# Mutating a minibinder against a putative zinc protease domain

The target was a putative ATP-dependent zinc protease domain-containing protein from Verrucomicrobiota.

Target sequence: MKPLTTIGWREWASLPEWDIEIRAKADTGARSSAVDCSSIEELPDNRVRFTMRLSRKTNLNMTLEAPIAMRKHVRSSTGHGRDRLFVETTLRLGGREKKILISLTCRKRMIHRMLLGREALSGDFVVDSSVDHWATPRKRKKSK

Starting binder sequence: NLLFSQRFIEIGDEVIAILLVPDRYVRQLQALIDKVYGPVITDVEIFEVEIDGEEYYLVIFYLPRSNLDKLKEELKKFNEALIEYENQ

Predicted structure:
């Protein structure tokens, strides 16, 4: 069994299948990972089109299509139920690469556009909640 | 004294509250937003900005004028939480 990789409470996550780097918060209080989307549209043939919000600095967005990997009924704090759609992609972080499930949300008040939940962290990462950016540099170099 | 900047703009029956919050307080800022969204404010915009090499969040709250006093009370509690954080 491989030793766990330490990460800070916030890191730059890479999603190489989508050619995305996104600042993600490690959220040990959440089971599932999530990304904030400006739109989510279910398509025929069990697929979804979604527009991810990637940055609060540049308003960068990216529209993607992917198979729906999982569907979960979720109750809000008011008791109203809704379906939450999940997609699968590869996470690269801290020298680790793994498939993760990411729920698609539309919650613009989420300061960090991506959350890494316990399902993504378990087996590969340990989070030092006192450290901001351990595995990745705090300021990322501009990509072209 | 405040550990963040704030400004209020009153337009008819509505208020726009503009905050500039250092990145070091982002966890407390998220808690504030979660607490006030719905009961106090009707909408929020959040931008990451860099000023002289330092990272901040520019936060815009939209609220009815009748909730302005309630928001100011929450901002006071927010500042108290920031002060407590600095004392650890």
């Amino acid at each position: 069994m491989k030793p766990l990789t330490t990460i800070g409470w916030r890191e730059w996550a890479s999603l190489p299948e989508w050619d995305i780097e996104i600042r993600a918060k490690a959220d040990t209080g959440a089971r599932s990972s999530a990304v904030d989307c400006s739109s989510i549209e279910e398509l025929p043939d069990n697929r979804v089109r979604f527009t991810m919000r990637l940055s609060r600095k540049t308003n960068l967005n990216m529209t993607l299509e992917a198979p729906i990997a999982m569907r979960k009924h979720v109750r809000s704090s008011t008791g109203h139920g809704r379906d939450r759609l999940f997609v699968e992609t590869t996470l690269r972080l801290g020298g680790r690469e793994k498939k993760i499930l990411i729920s698609l949300t539309c919650r613009k008040r989420m300061i960090h556009r991506m959350l890494l939940g316990r399902e993504a962290l378990s087996g590969d990462f340990v989070v030092d909640s006192s450290v901001d950016h351990w595995a990745t540099p705090r300021k990322r170099k501009k990509s072209k | 004294n405040l550990l963040f900047s704030q400004r209020f703009i009153e337009i008819g029956d509505e208020v726009i509250a503009i905050l500039l919050v250092p990145d070091r307080y982002v966890r407390q800022l998220q808690a504030l937003i979660d607490k006030v969204y719905g009961p106090v404010i009707t909408d929020v915009e959040i931008f990451e900005v860099e000023i002289d090499g330092e990272e901040y969040y520019l936060v815009i709250f939209y609220l009815p004028r009748s909730n302005l006093d309630k928001l100011k009370e929450e901002l006071k509690k927010f500042n108290e939480a920031l002060i407590e954080y600095e004392n650890q």

All structures and mutational effects were predicted by a computational model, and none was measured in the laboratory.

## Mutant 1

The binder's isoleucine 33 was changed to valine, aspartate 43 to threonine, phenylalanine 47 to asparagine and tyrosine 57 to phenylalanine. Ile33, in helix 1, had rested against target Arg109 and Ile111. On strand 3, Asp43 had paired with target Lys108, and Phe47 had grazed target Arg56 and Asn59. Tyr57, on strand 4, had hydrogen-bonded to target Arg10 and touched target Ile111.

The mutant ranked far below the starting design, which remained the current lead. The model could not place it reliably. Removing a charge, a hydroxyl and some nonpolar surface may each have contributed.

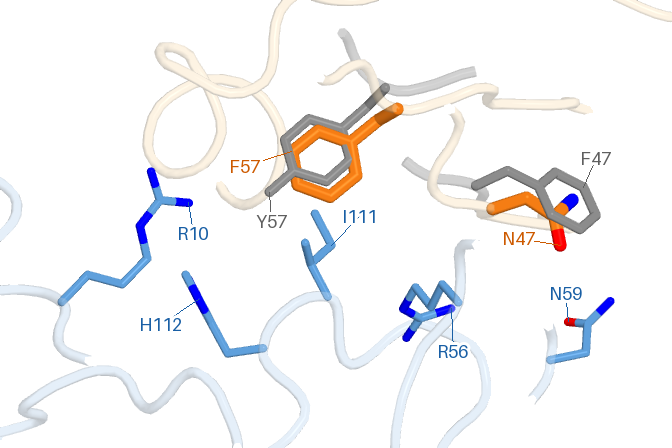
Tyrosine 57 to phenylalanine and phenylalanine 47 to asparagine, with old side chains gray, new ones orange, and target Arg10, Arg56, Asn59, Ile111 and His112 blue. Throughout, dashed lines are the polar contacts of just the one model drawn; the discussion ignores those that don't recur across predictions.

## Mutant 2

Isoleucine 11 was mutated to glycine and glutamate 55 to aspartate. Ile11, on strand 1, had made no lasting target contact, whereas Glu55, on strand 4, had formed salt bridges with target Arg23 and Arg138.

The modelled interface improved, and both mutations passed into the current lead. Asp55 kept target Arg138 and exchanged Arg23 for Lys139, while binder Gly53 lost its backbone hydrogen bond to that lysine. The shorter acid may have suited this basic cluster, although an indirect effect of Gly11 could not be excluded.

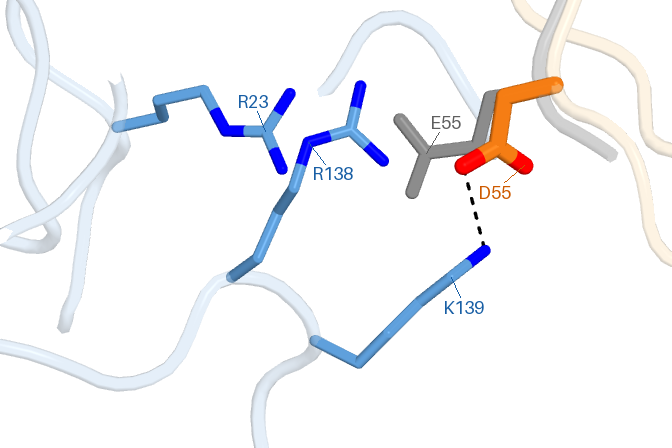
Glutamate 55 to aspartate, beside target Arg23, Arg138 and Lys139.

## Mutant 3

This mutant combined glutamine 30 to valine with valine 44 to tryptophan. From helix 1, Gln30 had hydrogen-bonded to the backbone of target Arg109 and Ile111, while Val44, on strand 3, had leaned on that arginine.

By the model, binding became much less likely, and no dependable arrangement emerged. Valine lacks the amide needed for those hydrogen bonds, and tryptophan may have crowded the arginine.

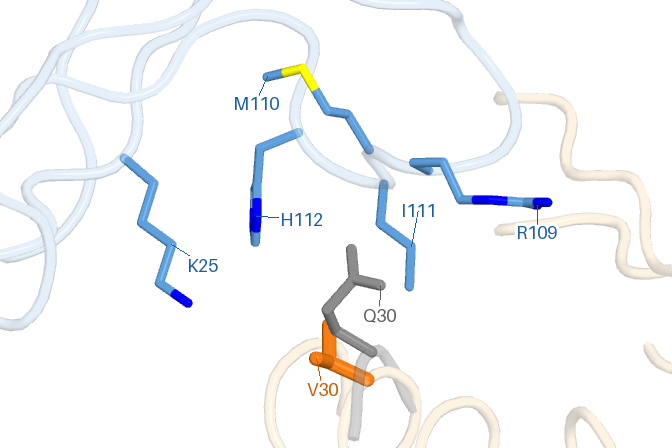
Glutamine 30 to valine, with target Arg109, Met110, Ile111 and His112.

## Mutant 4

The mutations were arginine 27 to glutamate, leucine 29 to isoleucine, isoleucine 33 to lysine and aspartate 55 to asparagine. In helix 1, Arg27 had lain against target Trp9 and hydrogen-bonded to the backbone of target Ser129, while Leu29 and Ile33 had touched target Ile111. Asp55 had paired with target Arg138 and Lys139.

The ranking fell steeply, and the binder's position became uncertain. Plausible causes included a lysine facing target Arg109 and the loss of the Asp55 charge.

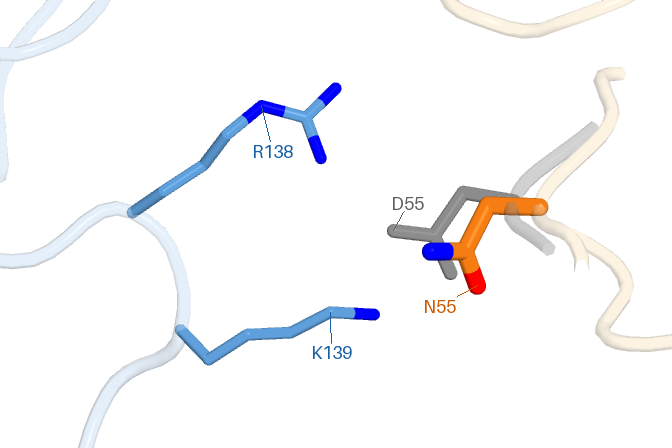
Aspartate 55 to asparagine, overlaid on the earlier pose beside target Arg138 and Lys139.

## Mutant 5

On strand 3, valine 44 was changed to methionine and isoleucine 46 to leucine. Both had contacted target Arg109, and Ile46 had also held target Arg56 through packing and a backbone hydrogen bond.

The modelled interface deteriorated severely. Met44 still met target Arg109, but Leu46 traded it for target Ile111. Binder Glu45 gained a salt bridge to target Lys108, while Asp34 lost its bridge to target Arg109 and Val26 parted from target His112. Both original residues were beta-branched, a shape that favors strands and may have steadied this one.

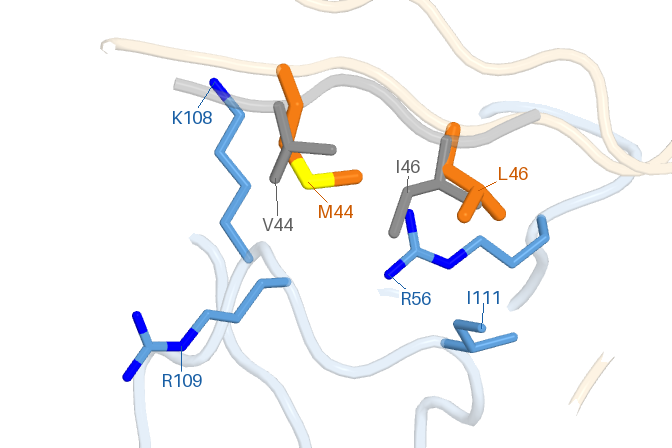
Isoleucine 46 to leucine and valine 44 to methionine, with target Arg56, Lys108, Arg109 and Ile111.

## Mutant 6

Arginine 27 went to lysine, leucine 29 to valine, isoleucine 46 to threonine and phenylalanine 47 to valine. Arg27 had engaged target Trp9 and Ser129, and Leu29 target Ile111. Ile46 had contacted target Arg56 and Arg109, with Phe47 just brushing the former.

This combination was expected to reduce affinity greatly, and it yielded no trustworthy complex. Shrinking side chains on both helix and strand probably removed too much packing.

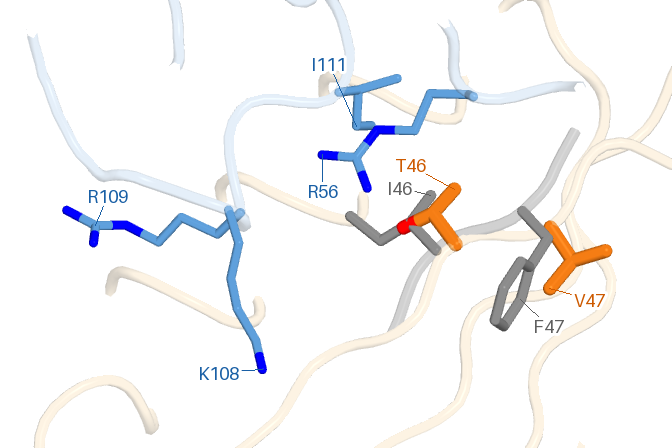
Isoleucine 46 to threonine and phenylalanine 47 to valine, superimposed on the earlier pose near target Arg56, Arg109 and Ile111.

## Mutant 7

Glycine 12 to lysine was paired with valine 44 to isoleucine. Gly12 lay in a loop with no persistent target partner, and Val44 had touched target Arg109.

The mutant ranked lower than the current lead and was set aside. Ile44 rested on target Lys108 instead, and binder Val26 lost contact with target His112. Either this shift or the replacement of a flexible loop glycine could have been responsible.

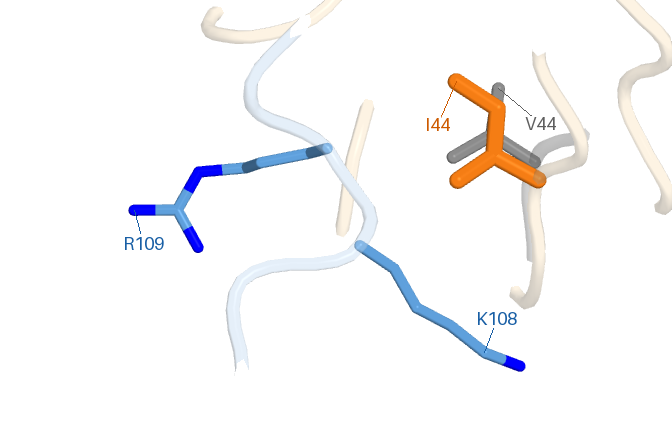
Valine 44 to isoleucine, beside target Lys108 and Arg109.

## Mutant 8

Arginine 7, on strand 1, was mutated to alanine, and aspartate 13, in a loop, to asparagine. Neither had consistently touched the target.

The predicted likelihood of binding was about the same, so the current lead stood. The new residues also stayed clear of the interface. Binder Asp55 lost its salt bridge to target Arg138, suggesting that this pairing was dispensable.

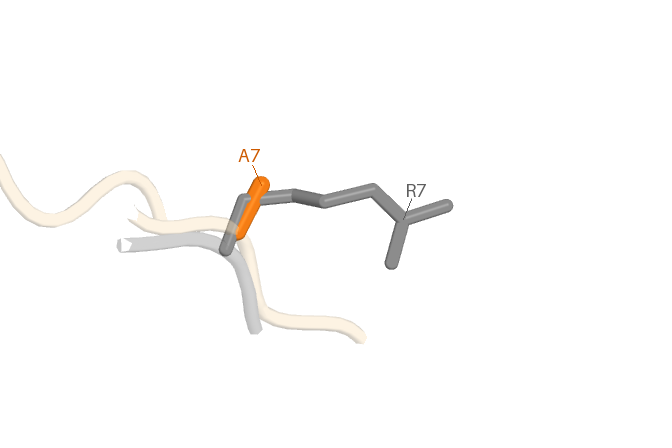
Arginine 7 to alanine, with no target residue near enough to draw.

## Mutant 9

The mutations were glycine 11 to phenylalanine, aspartate 23 to glutamate, arginine 27 to lysine and leucine 71 to phenylalanine. Loop residue Asp23 had bridged target Arg10 and Arg138, close to the like charge of target Asp132. Arg27 had met target Trp9 and Ser129, while Gly11 and Leu71 had no regular target partners.

This mutant ranked much lower. Glu23 kept the salt bridges and Lys27 still touched target Trp9, but the bond to target Ser129 disappeared. Binder Val26 and Asp34 also lost target His112 and Arg109, respectively. Lysine may have been a poor substitute for arginine's broad hydrogen-bonding group, or the added rings may have disturbed the fold.

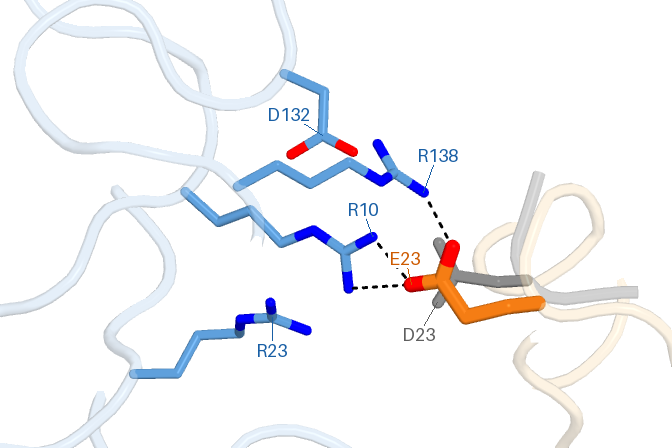
Aspartate 23 to glutamate, among target Arg10, Arg23, Asp132 and Arg138.

## Mutant 10

Arginine 27 was changed to glutamate, glutamine 30 to tyrosine, aspartate 34 to serine and phenylalanine 47 to tryptophan. Arg27 and Gln30 had hydrogen-bonded to the target backbone, Asp34 had paired with target Arg109, and Phe47 had skimmed target Arg56.

The model judged this mutant far less likely to bind and could not settle its placement. Helix 1 had presumably lost polar groups that aligned it with the target's loops.

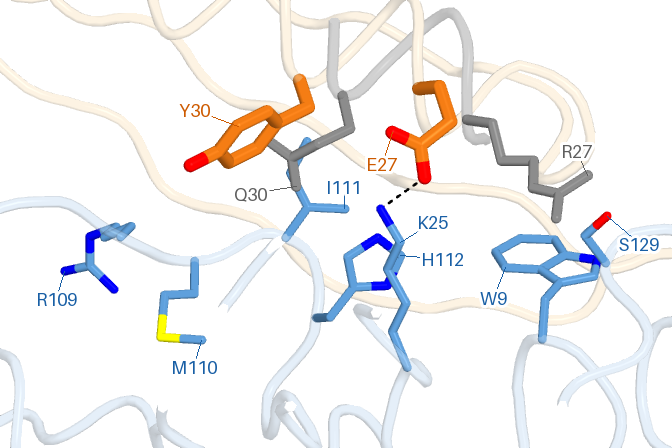
Glutamine 30 to tyrosine and arginine 27 to glutamate, with target Trp9, Arg109, Ile111 and Ser129.

## Mutant 11

Isoleucine 46 to glutamate and glutamate 48 to isoleucine swapped residues along strand 3. Ile46 had lain against target Arg56 and Arg109. Glu48 had formed a salt bridge with target Arg23, bonded backbone to backbone with target Arg56 and touched target Lys57.

Predicted affinity dropped sharply, leaving no well-defined interface. Because net charge was unchanged, the placement of acidic and hydrophobic groups appeared to matter.

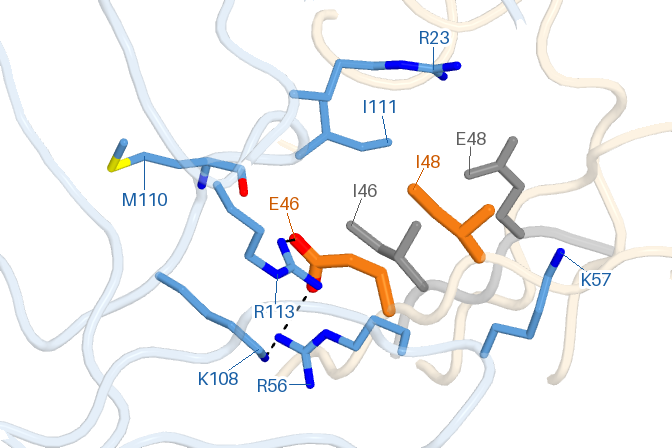
Isoleucine 46 to glutamate and glutamate 48 to isoleucine, near target Arg23, Arg56, Lys57 and Ile111.

## Mutant 12

Valine 26 and glutamate 48 were both mutated to tryptophan. Val26, in helix 1, had nestled among target Trp9, Ile111 and His112, and Glu48 had engaged target Arg23, Arg56 and Lys57.

A large deterioration of the modelled interface followed. Trp26 reached target Lys25 but lost Ile111. Trp48 lay against target Trp12, Arg23 and Arg56, its backbone now bonding to target Ser55. Binder Ile46 moved its backbone bond to target Arg113, and Arg27 let go of target Trp9 and Ser129. The bulky rings seemed to gain contacts at the cost of unseating helix 1.

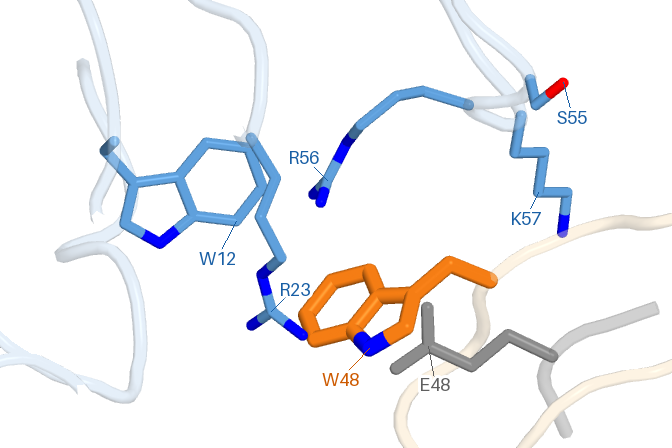
Glutamate 48 to tryptophan, with target Trp12, Arg23, Ser55, Arg56 and Lys57.

## Mutant 13

Aspartate 23 to proline accompanied phenylalanine 47 to tyrosine. Asp23 had paired with target Arg10 and Arg138, whereas Phe47 had scarcely reached target Arg56.

The mutant ranked far lower and had no reliable docking position. Proline removes the charge and constrains the backbone, making it the likelier cause, though it was not tested alone.

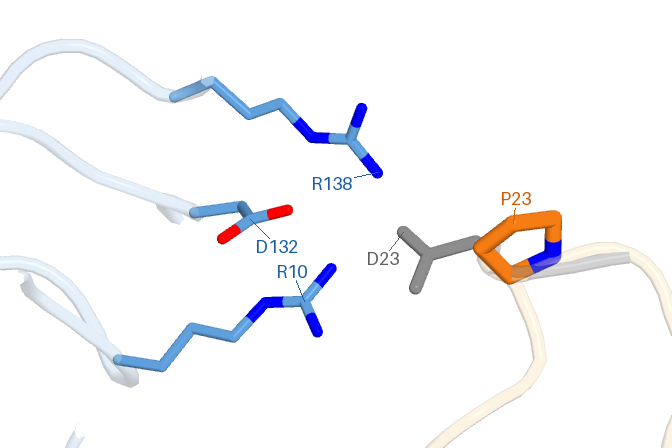
Aspartate 23 to proline, overlaid on the earlier pose with target Arg10, Asp132 and Arg138.

## Mutant 14

Arginine 27 went to valine, valine 44 to glutamate, isoleucine 46 to tryptophan and tyrosine 57 to glutamine. Arg27 had touched target Trp9, Val44 and Ile46 target Arg109, and Tyr57 target Ile111.

These mutations were expected to reduce affinity substantially. The predicted complex was too uncertain to interpret, but such changes in size and polarity could have disrupted packing around target Arg109 and Ile111.

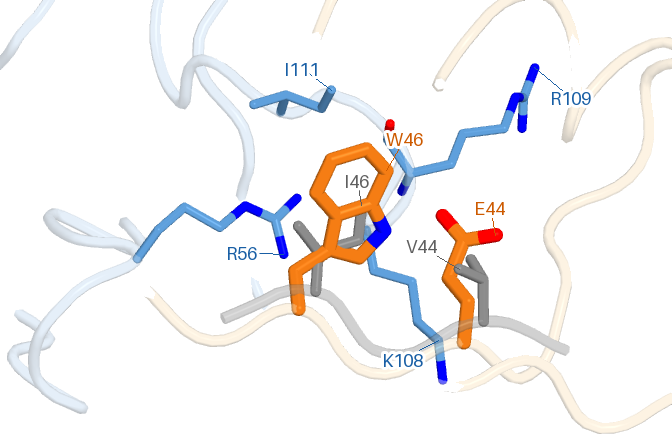
Isoleucine 46 to tryptophan and valine 44 to glutamate, superimposed on the earlier pose near target Arg56, Lys108, Arg109 and Ile111.

## Mutant 15

Glutamine 6, on strand 1, was changed to valine, and lysine 77, in helix 2, to glutamate. Neither had maintained contact with the target.

The ranking hardly moved, and the current lead was retained. Contacts were unchanged, so extra negative charge away from the interface apparently offered little, even against a basic site.

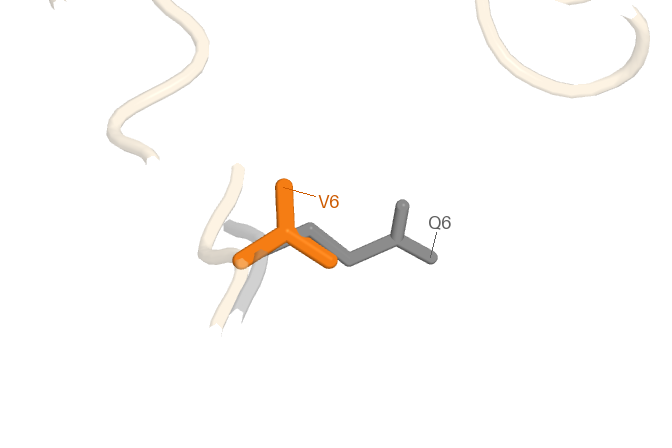
Glutamine 6 to valine, with no target residue within drawing range.

## Mutant 16

The mutations were valine 26 to isoleucine, isoleucine 33 to tryptophan, phenylalanine 47 to aspartate and glutamate 48 to tyrosine. Val26 and Ile33 had both pressed on target Ile111, Phe47 had grazed target Arg56, and Glu48 had paired with target Arg23.

Binding was predicted to be far less likely, with no clear orientation on the target. Crowding along helix 1 and loss of the Glu48 salt bridge were possible explanations.

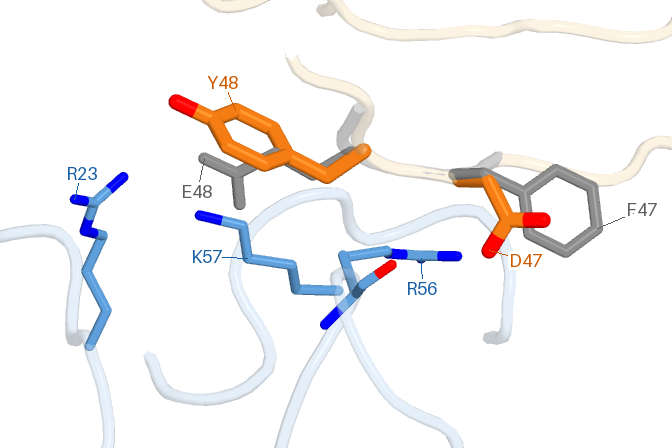
Glutamate 48 to tyrosine and phenylalanine 47 to aspartate, laid over the earlier pose beside target Arg23, Arg56 and Lys57.

## Mutant 17

Isoleucine 9 was mutated to valine, leucine 29 to alanine, valine 44 to isoleucine and arginine 65 to lysine. Leu29 had contacted target Ile111 and Val44 target Arg109. Ile9, on strand 1, and Arg65, in helix 2, had no stable target contacts.

The mutant ranked higher and became the current lead with all four mutations. Ile44 spanned target Lys108 and Arg109. Ala29 only brushed target Ile111, which binder Ile46 now contacted. Since Ile44 had also appeared in the lower-ranking mutant 7, its value probably depended on the accompanying mutations. Trimming residue 29 may have let strand 3 settle closer, but no single effect was isolated.

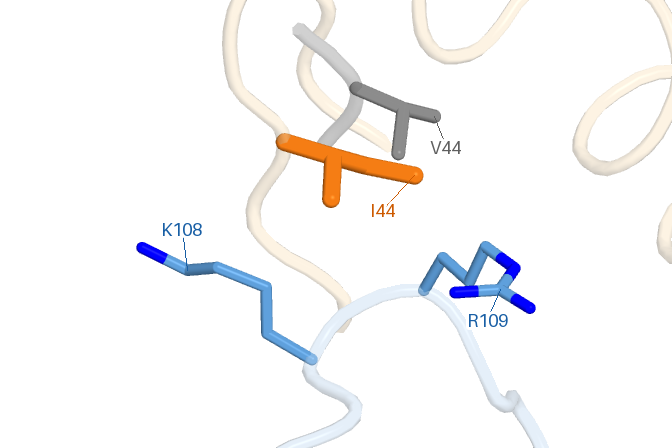
Valine 44 to isoleucine, with target Lys108 and Arg109.

## Mutant 18

Arginine 27, glutamine 30 and glycine 53 were each changed to tryptophan, and glutamate 54 to aspartate. Arg27 had engaged target Trp9 and Ser129, and Gln30 target Arg109, Met110 and Ile111. In the current lead, loop residue Gly53 again made a backbone hydrogen bond to target Lys139, which Glu54 touched lightly.

The modelled interface deteriorated greatly, no credible placement remained, and the mutations were discarded. The large rings probably displaced hydrogen bonds and strained the glycine loop.

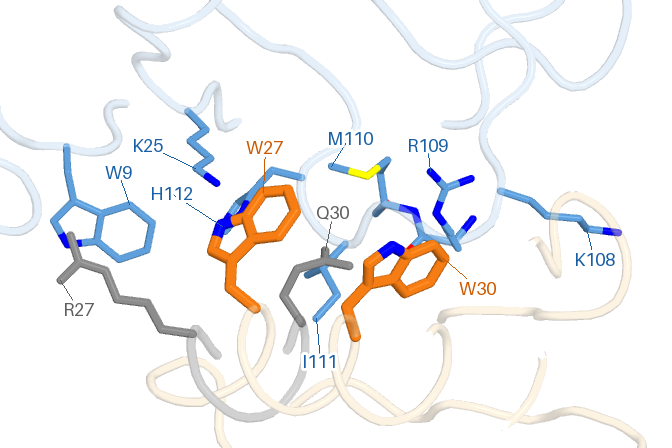
Glutamine 30 to tryptophan and arginine 27 to tryptophan, overlaid on the earlier pose near target Trp9, Arg109, Met110 and Ile111.

## What the target wants from a binder

The best design was mutant 17, which carried Val9, Gly11, Ala29, Ile44, Asp55 and Lys65. It ranked far above the starting binder, and its interface was confidently predicted.

Final binder sequence: NLLFSQRFVEGGDEVIAILLVPDRYVRQAQALIDKVYGPVITDIEIFEVEIDGEDYYLVIFYLPKSNLDKLKEELKKFNEALIEYENQ

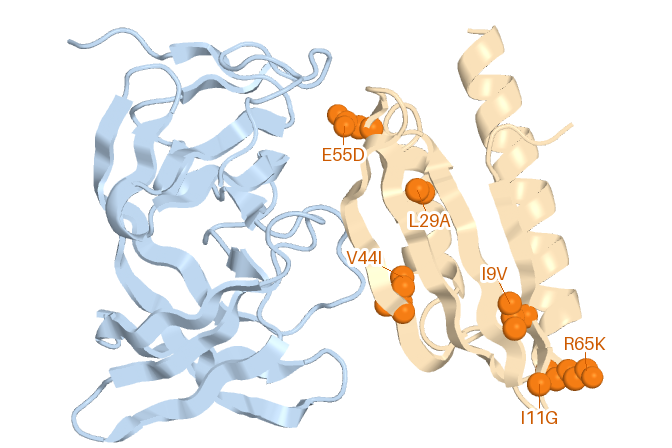
The final complex, with the target pale blue, the binder pale orange and side chains that differ from the start as orange spheres.

The predictions favored compact, beta-branched hydrophobic residues at binder positions 26, 33, 44 and 46, gathered around the target loop from Lys108 to His112. Binder Tyr37 and Tyr57 added aromatic packing there, Phe47 met target Leu60, and position 29 could be small. On helix 1, the preferred designs kept Arg27 against target Trp9, with both Arg27 and Gln30 hydrogen-bonding to the target backbone. Strand 3 supplied backbone hydrogen bonds of its own, from Ile46 and Glu48 to target Ser55.

Around this core, the model favored acids placed directly opposite basic residues: Asp23 facing target Arg10, Arg23 and Arg138, Asp43 facing target Lys108, and Asp55 facing target Lys139. It disfavored mutants that put tryptophan into the interface, introduced charge at positions 33, 44 or 46, or replaced Asp23, Arg27, Gln30 or Glu48. Because every mutant carried several mutations, these preferences were inferred from combinations and were less certain for any one residue.